Client: The target is an SRPBCC family protein from Fluviicola: MLLKTDSSPVNAPAQKVFEFLSDAANIEQLLPKDKISDFQSDEKGCSFKAQGGIVIPLIYSMKEPNTKIVMESGEKAPFSYTLSIILKETGSTCEGHLEFEAQINMFMKMMVEKPLTNLFGVMTKNLQKQFE

The starting binder is a 70-residue minibinder: DEEEVEEVMKEFFELMEKFKGNKEKRRKILRKYLKIAQRLLKRFEKENDSKKVIFMLKMFILFLEEELSQ

A model of the two together, with the target as the first chain:
Amino acid sequence: MLLKTDSSPVNAPAQKVFEFLSDAANIEQLLPKDKISDFQSDEKGCSFKAQGGIVIPLIYSMKEPNTKIVMESGEKAPFSYTLSIILKETGSTCEGHLEFEAQINMFMKMMVEKPLTNLFGVMTKNLQKQFE
Amino acid sequence: DEEEVEEVMKEFFELMEKFKGNKEKRRKILRKYLKIAQRLLKRFEKENDSKKVIFMLKMFILFLEEELSQ
Repeated sequence: MLLKTDSSPVNAPAQKVFEFLSDAANIEQLLPKDKISDFQSDEKGCSFKAQGGIVIPLIYSMKEPNTKIVMESGEKAPFSYTLSIILKETGSTCEGHLEFEAQINMFMKMMVEKPLTNLFGVMTKNLQKQFE
Repeated sequence: DEEEVEEVMKEFFELMEKFKGNKEKRRKILRKYLKIAQRLLKRFEKENDSKKVIFMLKMFILFLEEELSQ
């Protein structure tokens, strides 16, 4: 399964946004606070609990300076996935979007596609708000 | 086991498609499968079944609860 958000303008240089996203503690600011709990972070990544008691780890796997951050499920997750944050410089500001890829069967896709699409939409809007 | 959960999900989605447009029957199906999923989750947690199977059941329960709330 592959989900891509629309690009959103972010009122900051890509370098500033990249530095913000490279600190896992800051990922909490992108999440819908009314729908998650138990956020934890360290230098390797973060995790939080979604509705239904579902733990979602995000472990940094690749950082391309100012351009791309890839986070993946790691060993603790029930299935394999990646979340990529893509930045494109547009002069003195940038654009950002999210790409999510997961190894899941058809039934799981039918159940998670809509809530994940909504989550990533909220995350891109909150990223934009962070740099208003 | 994973096959048992997948069979239950398959049966559920087939029934929901069969009764497309019948709101009352679809709600009865939702309540029935919510009970089934909850029972399976308790059993598999006691049996220390795989993280994948536990996650599948938790997602299924969340989905069923959301559909019933509409």

Where do they meet?

Consultant: Binder helices 1 and 3 face a greasy helical patch of the target, formed by Phe107, Met108, Met110, Met111 and Val112. Nearby lie its strand residues Gln51 and Ile54 and loop residues including Lys76, Pro78, Phe79 and Asn105. All structures and binding changes here are computed predictions, not measurements. Each design modifies the reference, the best binder so far.

Client: Take Phe13 to Ile with Phe60 to Lys. The binder's Phe13 rests on the target's Phe107 and Met110, and its Phe60 on Met111.

Consultant: That ranks far worse, with no reliable placement of the binder. Shrinking one ring and exchanging another for a charge probably removes too much nonpolar cover from the patch.

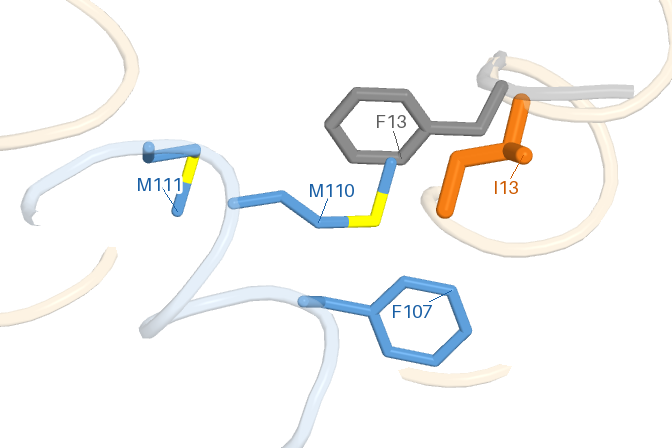
Phe13 to Ile, overlaid on the reference pose, with the old side chain gray, the new one orange and target Phe107, Met110 and Met111 blue. Here and below, any dashes link polar atoms that lie close in one sampled model; the text goes by what most predictions agree on, which may be fewer bonds.

Client: What about Lys51 to Gln and Lys52 to Tyr? The first lysine leans on target Pro78, and the second grazes it.

Consultant: Predicted affinity is essentially unchanged, so the reference stays. The glutamine keeps Pro78, while the tyrosine meets Pro78 and Phe79 and hydrogen-bonds to target Asn105. Extra contacts need not bring a gain.

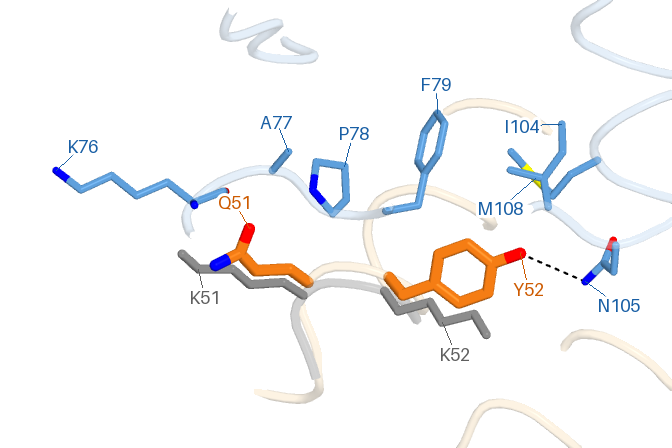
Lys51 to Gln and Lys52 to Tyr near target Pro78, Phe79 and Asn105.

Client: And Glu6 to Met with Met59 to Ala? Glu6 hydrogen-bonds to target Asn105, and Met59 lies against Ile54, Met108 and Val112.

Consultant: This ranks better and becomes the reference. Met6 covers Asn105 and Phe107, while Ala59 retains Met108. The binder's Lys51 and Lys58 gain hydrogen bonds to the target backbone at Lys76 and Gly53, and Lys58 meets Ile54. The smaller residue may let helix 3 settle closer, though either replacement could be responsible.

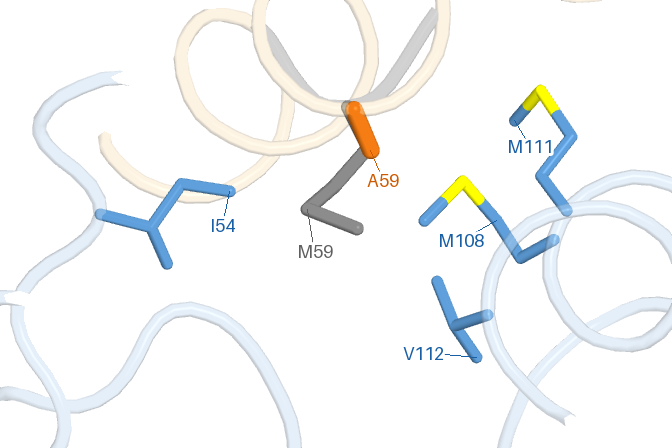
Met59 to Ala among target Ile54, Met108, Met111 and Val112.

Client: Consider Lys52 to Leu, Met56 to Glu and Phe63 to Tyr. The originals skim target Pro78, touch Met108 and touch Met111, respectively.

Consultant: The trio is predicted to strengthen binding, and is carried forward. Glu56 keeps Met108 and adds a hydrogen bond to Asn105, Tyr63 stays on Met111, and Leu52 brushes Pro78 and Phe79. Glutamate plausibly suits this edge, offering a carbon stem to methionine and a polar tip to asparagine, but its contribution is not isolated.

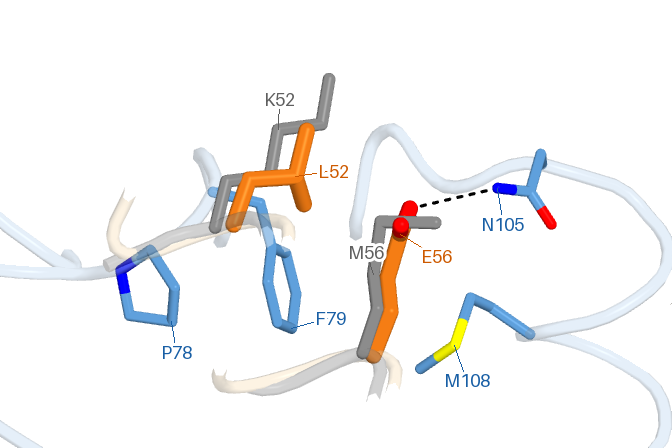
Met56 to Glu and Lys52 to Leu beside target Pro78, Phe79, Asn105 and Met108.

Client: What of Met9 to Leu and Gln38 to Arg? Met9 contacts target Phe107 and Met111, while Gln38, on helix 2, has no lasting partner there.

Consultant: Predicted affinity is higher, making this the reference. Leu9 keeps the same partners, Arg38 stays off the interface, and Ala59 loosens from Met108. The contacts don't explain the gain, though leucine may fit with less loss of flexibility.

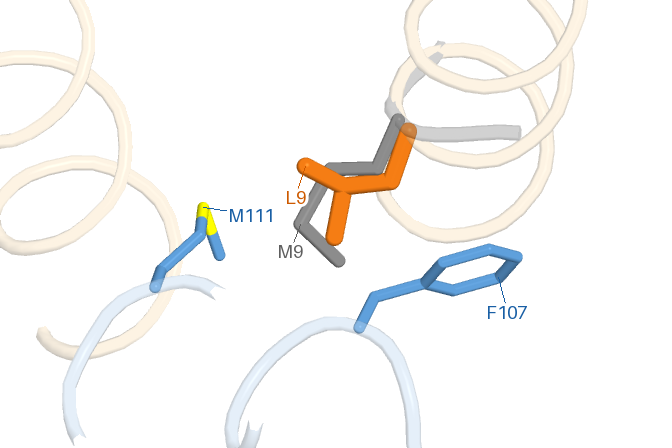
Met9 to Leu against target Phe107 and Met111.

Client: Suppose we combine Leu9 to Ile, Lys10 to Met, Phe13 to Tyr and Ala59 to Asn. The first three gather around target Phe107, and Ala59 lightly touches Ile54, Met108, Met111 and Val112.

Consultant: It ranks far worse, and no dependable complex emerges. Asparagine in that greasy hollow would lack hydrogen-bond partners, although the helix 1 replacements could also be at fault.

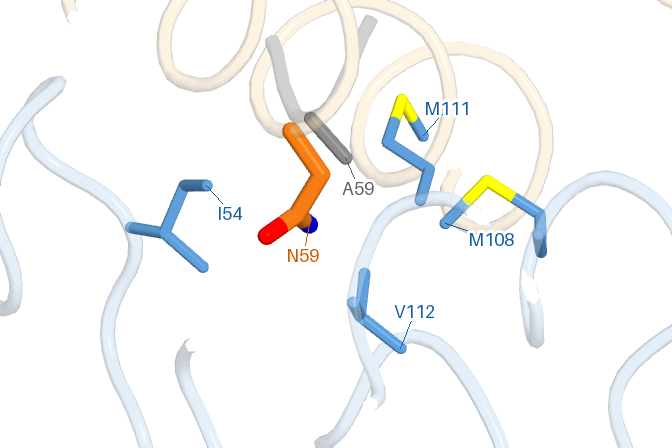
Ala59 to Asn among target Ile54, Met108, Met111 and Val112.

Client: How about Glu56 to Phe, Lys58 to Asp and Phe60 to Trp? Glu56 bonds to target Asn105, Lys58 bonds to Gly53 and touches Ile54, and Phe60 meets Met111.

Consultant: The design ranks far worse, leaving the binder's position uncertain. Larger rings may crowd the patch, and short, charged aspartate is a poor substitute for lysine's long stem beside Ile54.

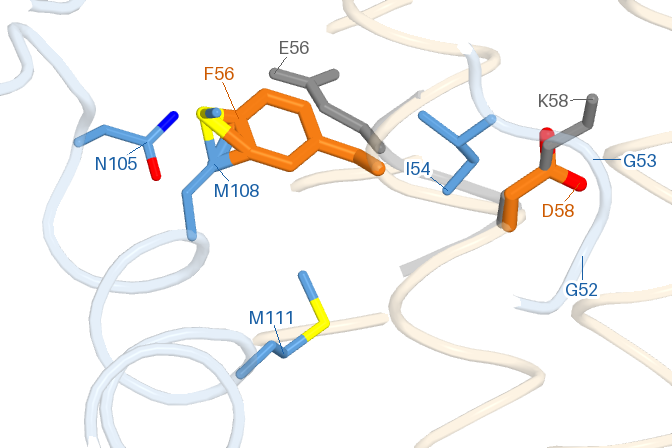
Glu56 to Phe and Lys58 to Asp near target Gly53, Ile54, Asn105 and Met108.

Client: Then Leu9 to Met, Lys51 to His and Glu56 to Arg? Leu9 touches target Phe107 and Met111, Lys51 bonds to the Lys76 backbone beside Pro78, and Glu56 engages Asn105 and Met108.

Consultant: Predicted affinity is much lower. Met9 keeps its partners, but His51 disengages, Arg56 retains only Met108, and the binder's Met6 leaves Asn105. Losing the polar anchors on both target loops is a likely cause.

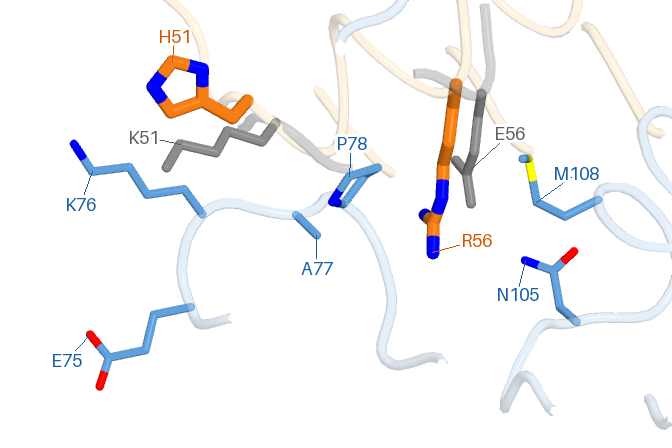
Glu56 to Arg and Lys51 to His near target Lys76, Pro78, Asn105 and Met108.

Client: What happens with Leu9 to Glu, Phe13 to Ile and Tyr63 to His? All three originals touch target Met111, with Leu9 and Phe13 also on Phe107, and Phe13 on Met110.

Consultant: Those are predicted to weaken binding. His63 keeps Met111, but Glu9 and Ile13 lose it, and the binder's Met6 and Lys10 leave Phe107. New contacts from its Leu52 and Phe60 apparently cannot offset the weaker grip of helix 1.

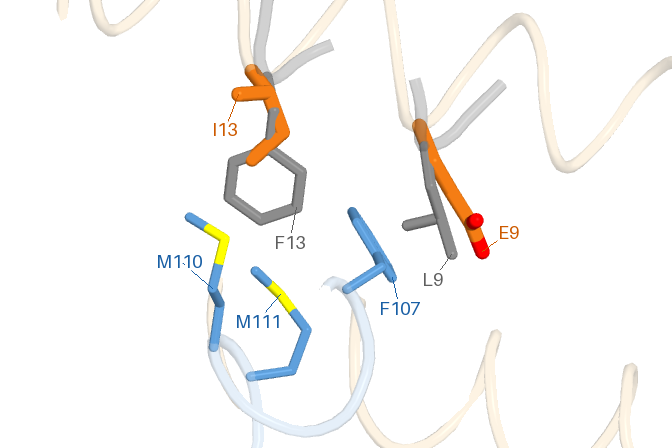
Phe13 to Ile and Leu9 to Glu facing target Phe107, Met110 and Met111.

Client: And Glu2 to Arg with Leu62 to Phe? Glu2 grazes target Asn105, and Leu62 sits against the target's Gln51 and Gly52.

Consultant: The pair ranks worse. Arg2 remains peripheral, and Phe62 keeps leucine's partners while adding Pro115. The contacts give no clear reason, though a rigid ring may fit awkwardly here.

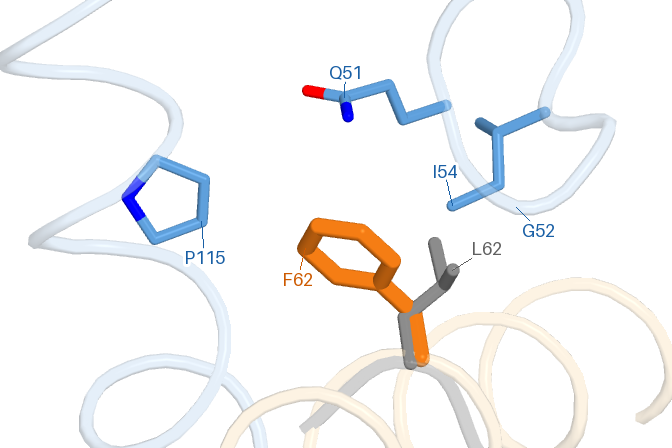
Leu62 to Phe near target Gln51, Gly52 and Pro115.

Client: Take Met6 to Phe, Phe13 to Ala and Leu52 to Ile. Met6 covers target Asn105 and Phe107, Phe13 spans Phe107, Met110 and Met111, and Leu52 skims Pro78 and Phe79.

Consultant: Predicted affinity is lower. Ile52 settles on Phe79, but Phe6 and Ala13 hold only Phe107. Alanine cannot reach the methionines, which probably contributes.

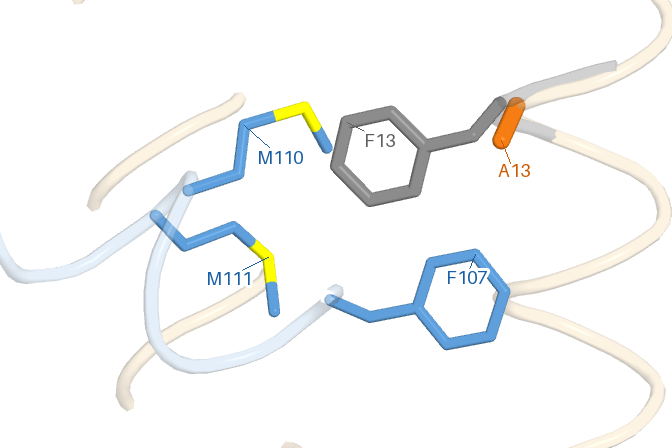
Phe13 to Ala opposite target Phe107, Met110 and Met111.

Client: What about Leu52 to Met and Phe60 to Ile? Leu52 just reaches target Pro78 and Phe79, while Phe60 rests on Met111.

Consultant: This ranks worse. Met52 engages Phe79 and Ile60 keeps Met111, yet the binder's Met6 loses Asn105 and Phe107, and its Glu56 loses the Asn105 bond. A shift in how the binder sits seems to cost contacts elsewhere.

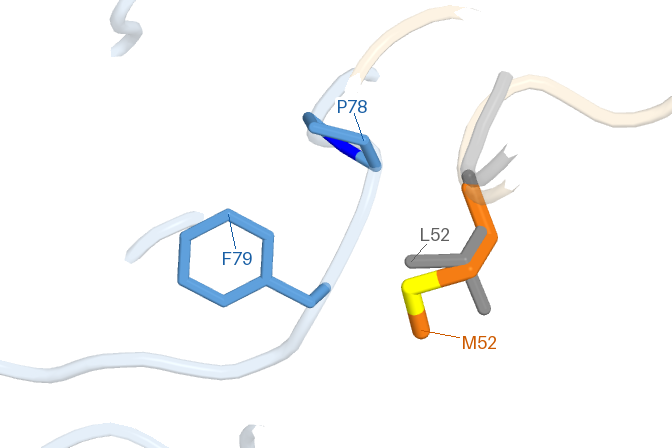
Leu52 to Met beside target Pro78 and Phe79.

Client: Consider Phe13 to Gln, Leu52 to Ala, Lys58 to Arg and Leu62 to Met. Phe13 covers the target's helical patch, Leu52 brushes Pro78 and Phe79, Lys58 holds Gly53 and Ile54, and Leu62 meets Gln51 and Gly52.

Consultant: They are predicted to weaken binding greatly. Gln13 and Ala52 lose the target, as do the binder's Met6 and Lys10. Arg58 bonds to the target's Gly52 backbone, Met62 reaches Ile54, Val112 and Pro115, and nearby binder residues add bonds. Gains along helix 3 seemingly cannot make up for releasing helix 1.

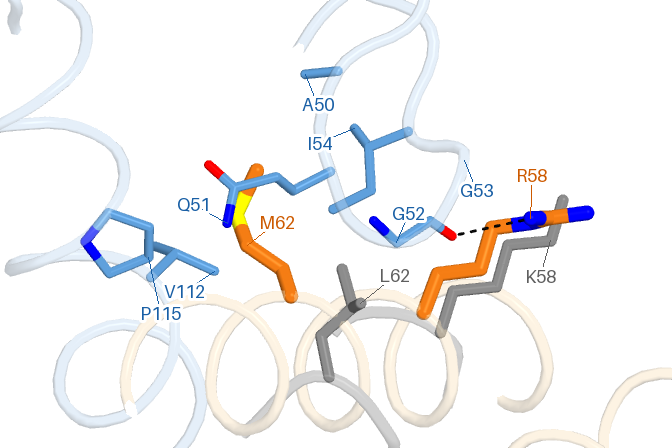
Leu62 to Met and Lys58 to Arg near target Gln51, Gly52, Ile54, Val112 and Pro115.

Client: And Lys51 to Asp with Ala59 to Lys? Lys51 holds the target's Lys76 backbone and Pro78, and Ala59 faces the hollow by Ile54, Met108 and Val112.

Consultant: That ranks far worse, without a trustworthy binding arrangement. Aspartate lacks lysine's reach and hydrogen-bond donor, while lysine at 59 would probably bury a charge among nonpolar groups.

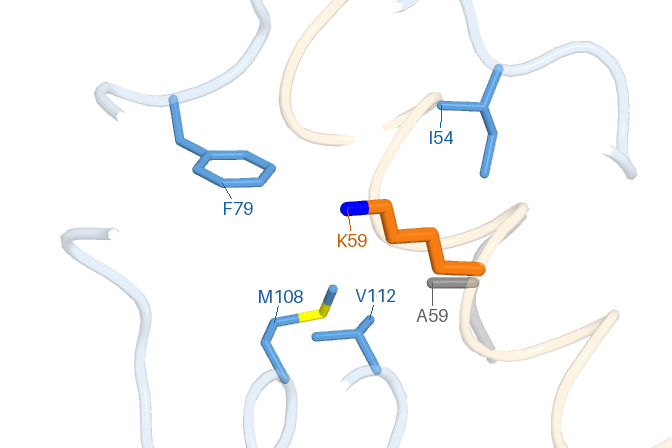
Ala59 to Lys, overlaid on the reference pose, near target Ile54, Phe79, Met108 and Val112.

Client: Suppose Lys51 to Leu, Leu52 to Ile, Glu56 to Gln and Leu62 to Tyr. Lys51 and Glu56 bond to target Lys76 and Asn105, Leu52 grazes Pro78 and Phe79, and Leu62 touches Gln51 and Gly52.

Consultant: Predicted affinity is lower. Leu51 keeps Pro78 and Gln56 keeps Met108, but both hydrogen bonds disappear. Ile52 sits more firmly on Pro78 and Phe79, and Tyr62 trades Gly52 for Pro115. The added packing apparently does not repay the lost bonds.

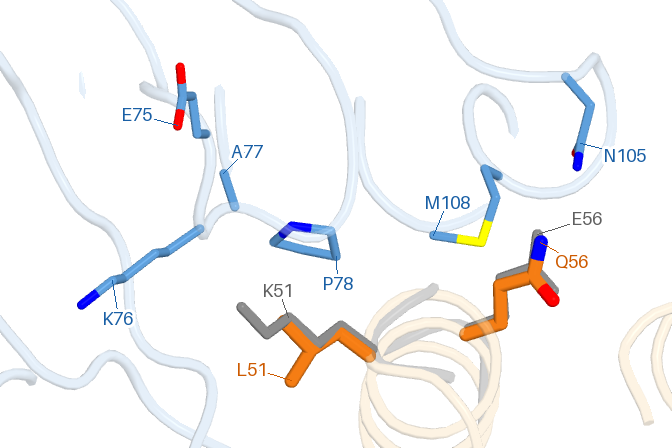
Lys51 to Leu and Glu56 to Gln near target Lys76, Pro78, Asn105 and Met108.

Client: What of Lys35 to Pro, Glu45 to Arg, Lys51 to Arg and Lys58 to Ile? The first two, on helix 2, are off the interface. Lys51 holds target Lys76 and Pro78, and Lys58 holds Gly53 and Ile54.

Consultant: This ranks better and takes over as the reference. Arg51 preserves the backbone bond and Pro78 contact while also lying along Lys76. Ile58 gives up its predecessor's bond but fits against Gly52 and Ile54, and the binder's Phe55 gains Val112. Arg45 skims Gly52, and Pro35 stays clear. Closer helix 3 packing is a plausible reason, though proline usually strains a helix and no replacement is isolated.

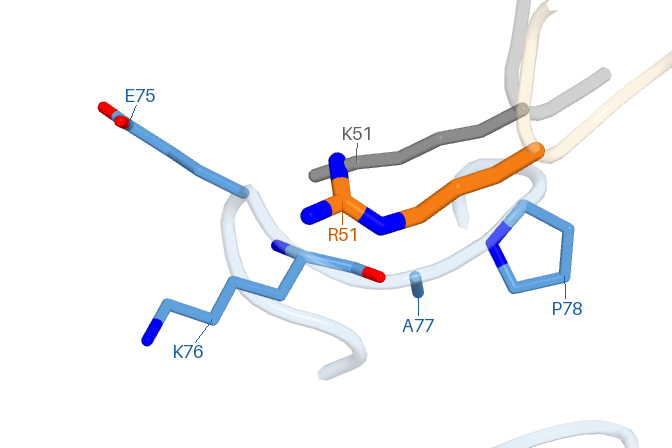
Lys51 to Arg along target Glu75, Lys76, Ala77 and Pro78.

Client: How about Glu14 to Gly, Glu24 to Arg and Lys25 to Met? None of the originals consistently touches the target.

Consultant: The ranking hardly moves, and they are not kept. The new residues also stay off the interface, which probably explains it.

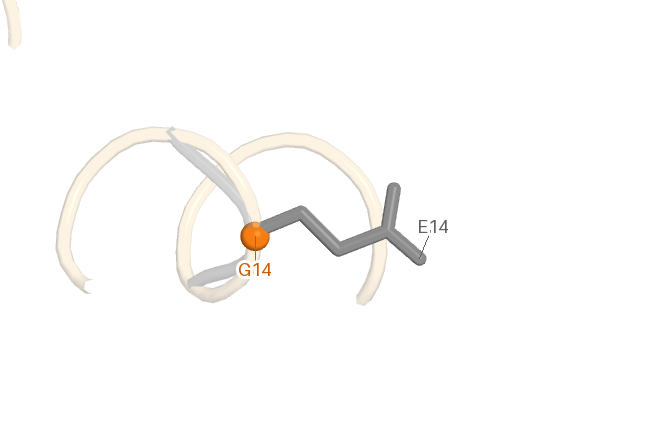
Glu14 to Gly, with no target residue close enough to draw.

Client: And Lys46 to Arg with Glu66 to Asp? Neither original has a persistent target partner.

Consultant: Predicted affinity stays about level, so the reference stands. Arg46 remains uninvolved, while Asp66 forms a salt bridge with target Lys114. At the rim, competition from water may leave such a bridge worth little.

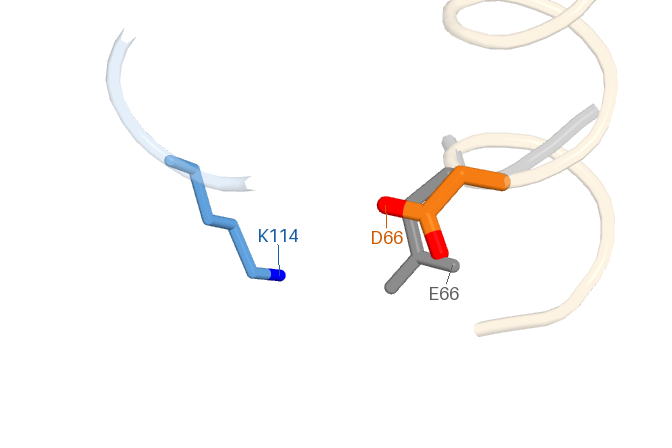
Glu66 to Asp beside target Lys114.

Client: Which design is best overall?

Consultant: The one that introduces Pro35, Arg45, Arg51 and Ile58 while inheriting Met6, Leu9, Arg38, Leu52, Glu56, Ala59 and Tyr63. It ranks far better than the start, with a confidently predicted interface: DEEEVMEVLKEFFELMEKFKGNKEKRRKILRKYLPIARRLLKRFRKENDSRLVIFELIAFILYLEEELSQ

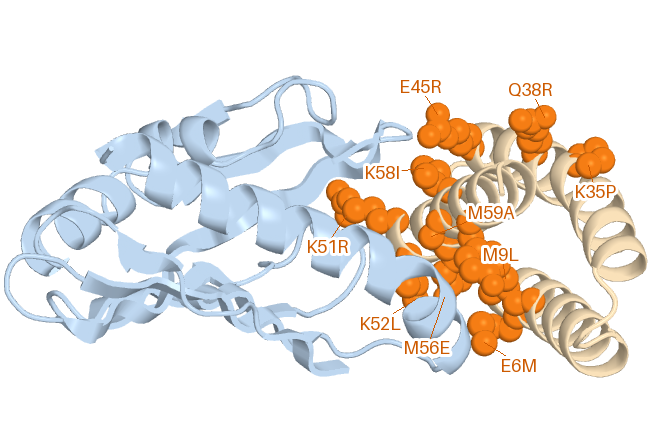
The final complex, with the target pale blue, the binder pale orange and side chains differing from the start as orange spheres.

Client: So what does this target want from a binder?

Consultant: The predictions favor nonpolar cover over its Phe107, Met110 and Met111, supplied by the binder's Met6, Leu9, Phe13, Phe60 and Tyr63, and the stem of Lys10. Binder Phe55, never varied, spans target Ile54, Pro78, Phe79, Met108 and Val112. Nearby, they favor small alanine at binder position 59 and aliphatic side chains at 58 and 62. At the edges, they favor a long, positive donor at 51 for the target's Lys76 backbone and glutamate at 56 for its Asn105.

They disfavor shrinking Phe13 or replacing Phe60, putting polar or charged groups at 9 or 59, placing rings at 62, and giving up those edge bonds. Since the replacements come in groups, these preferences are inferences. Above all, the predictions favor keeping both binder helices seated over collecting extra contacts at the rim.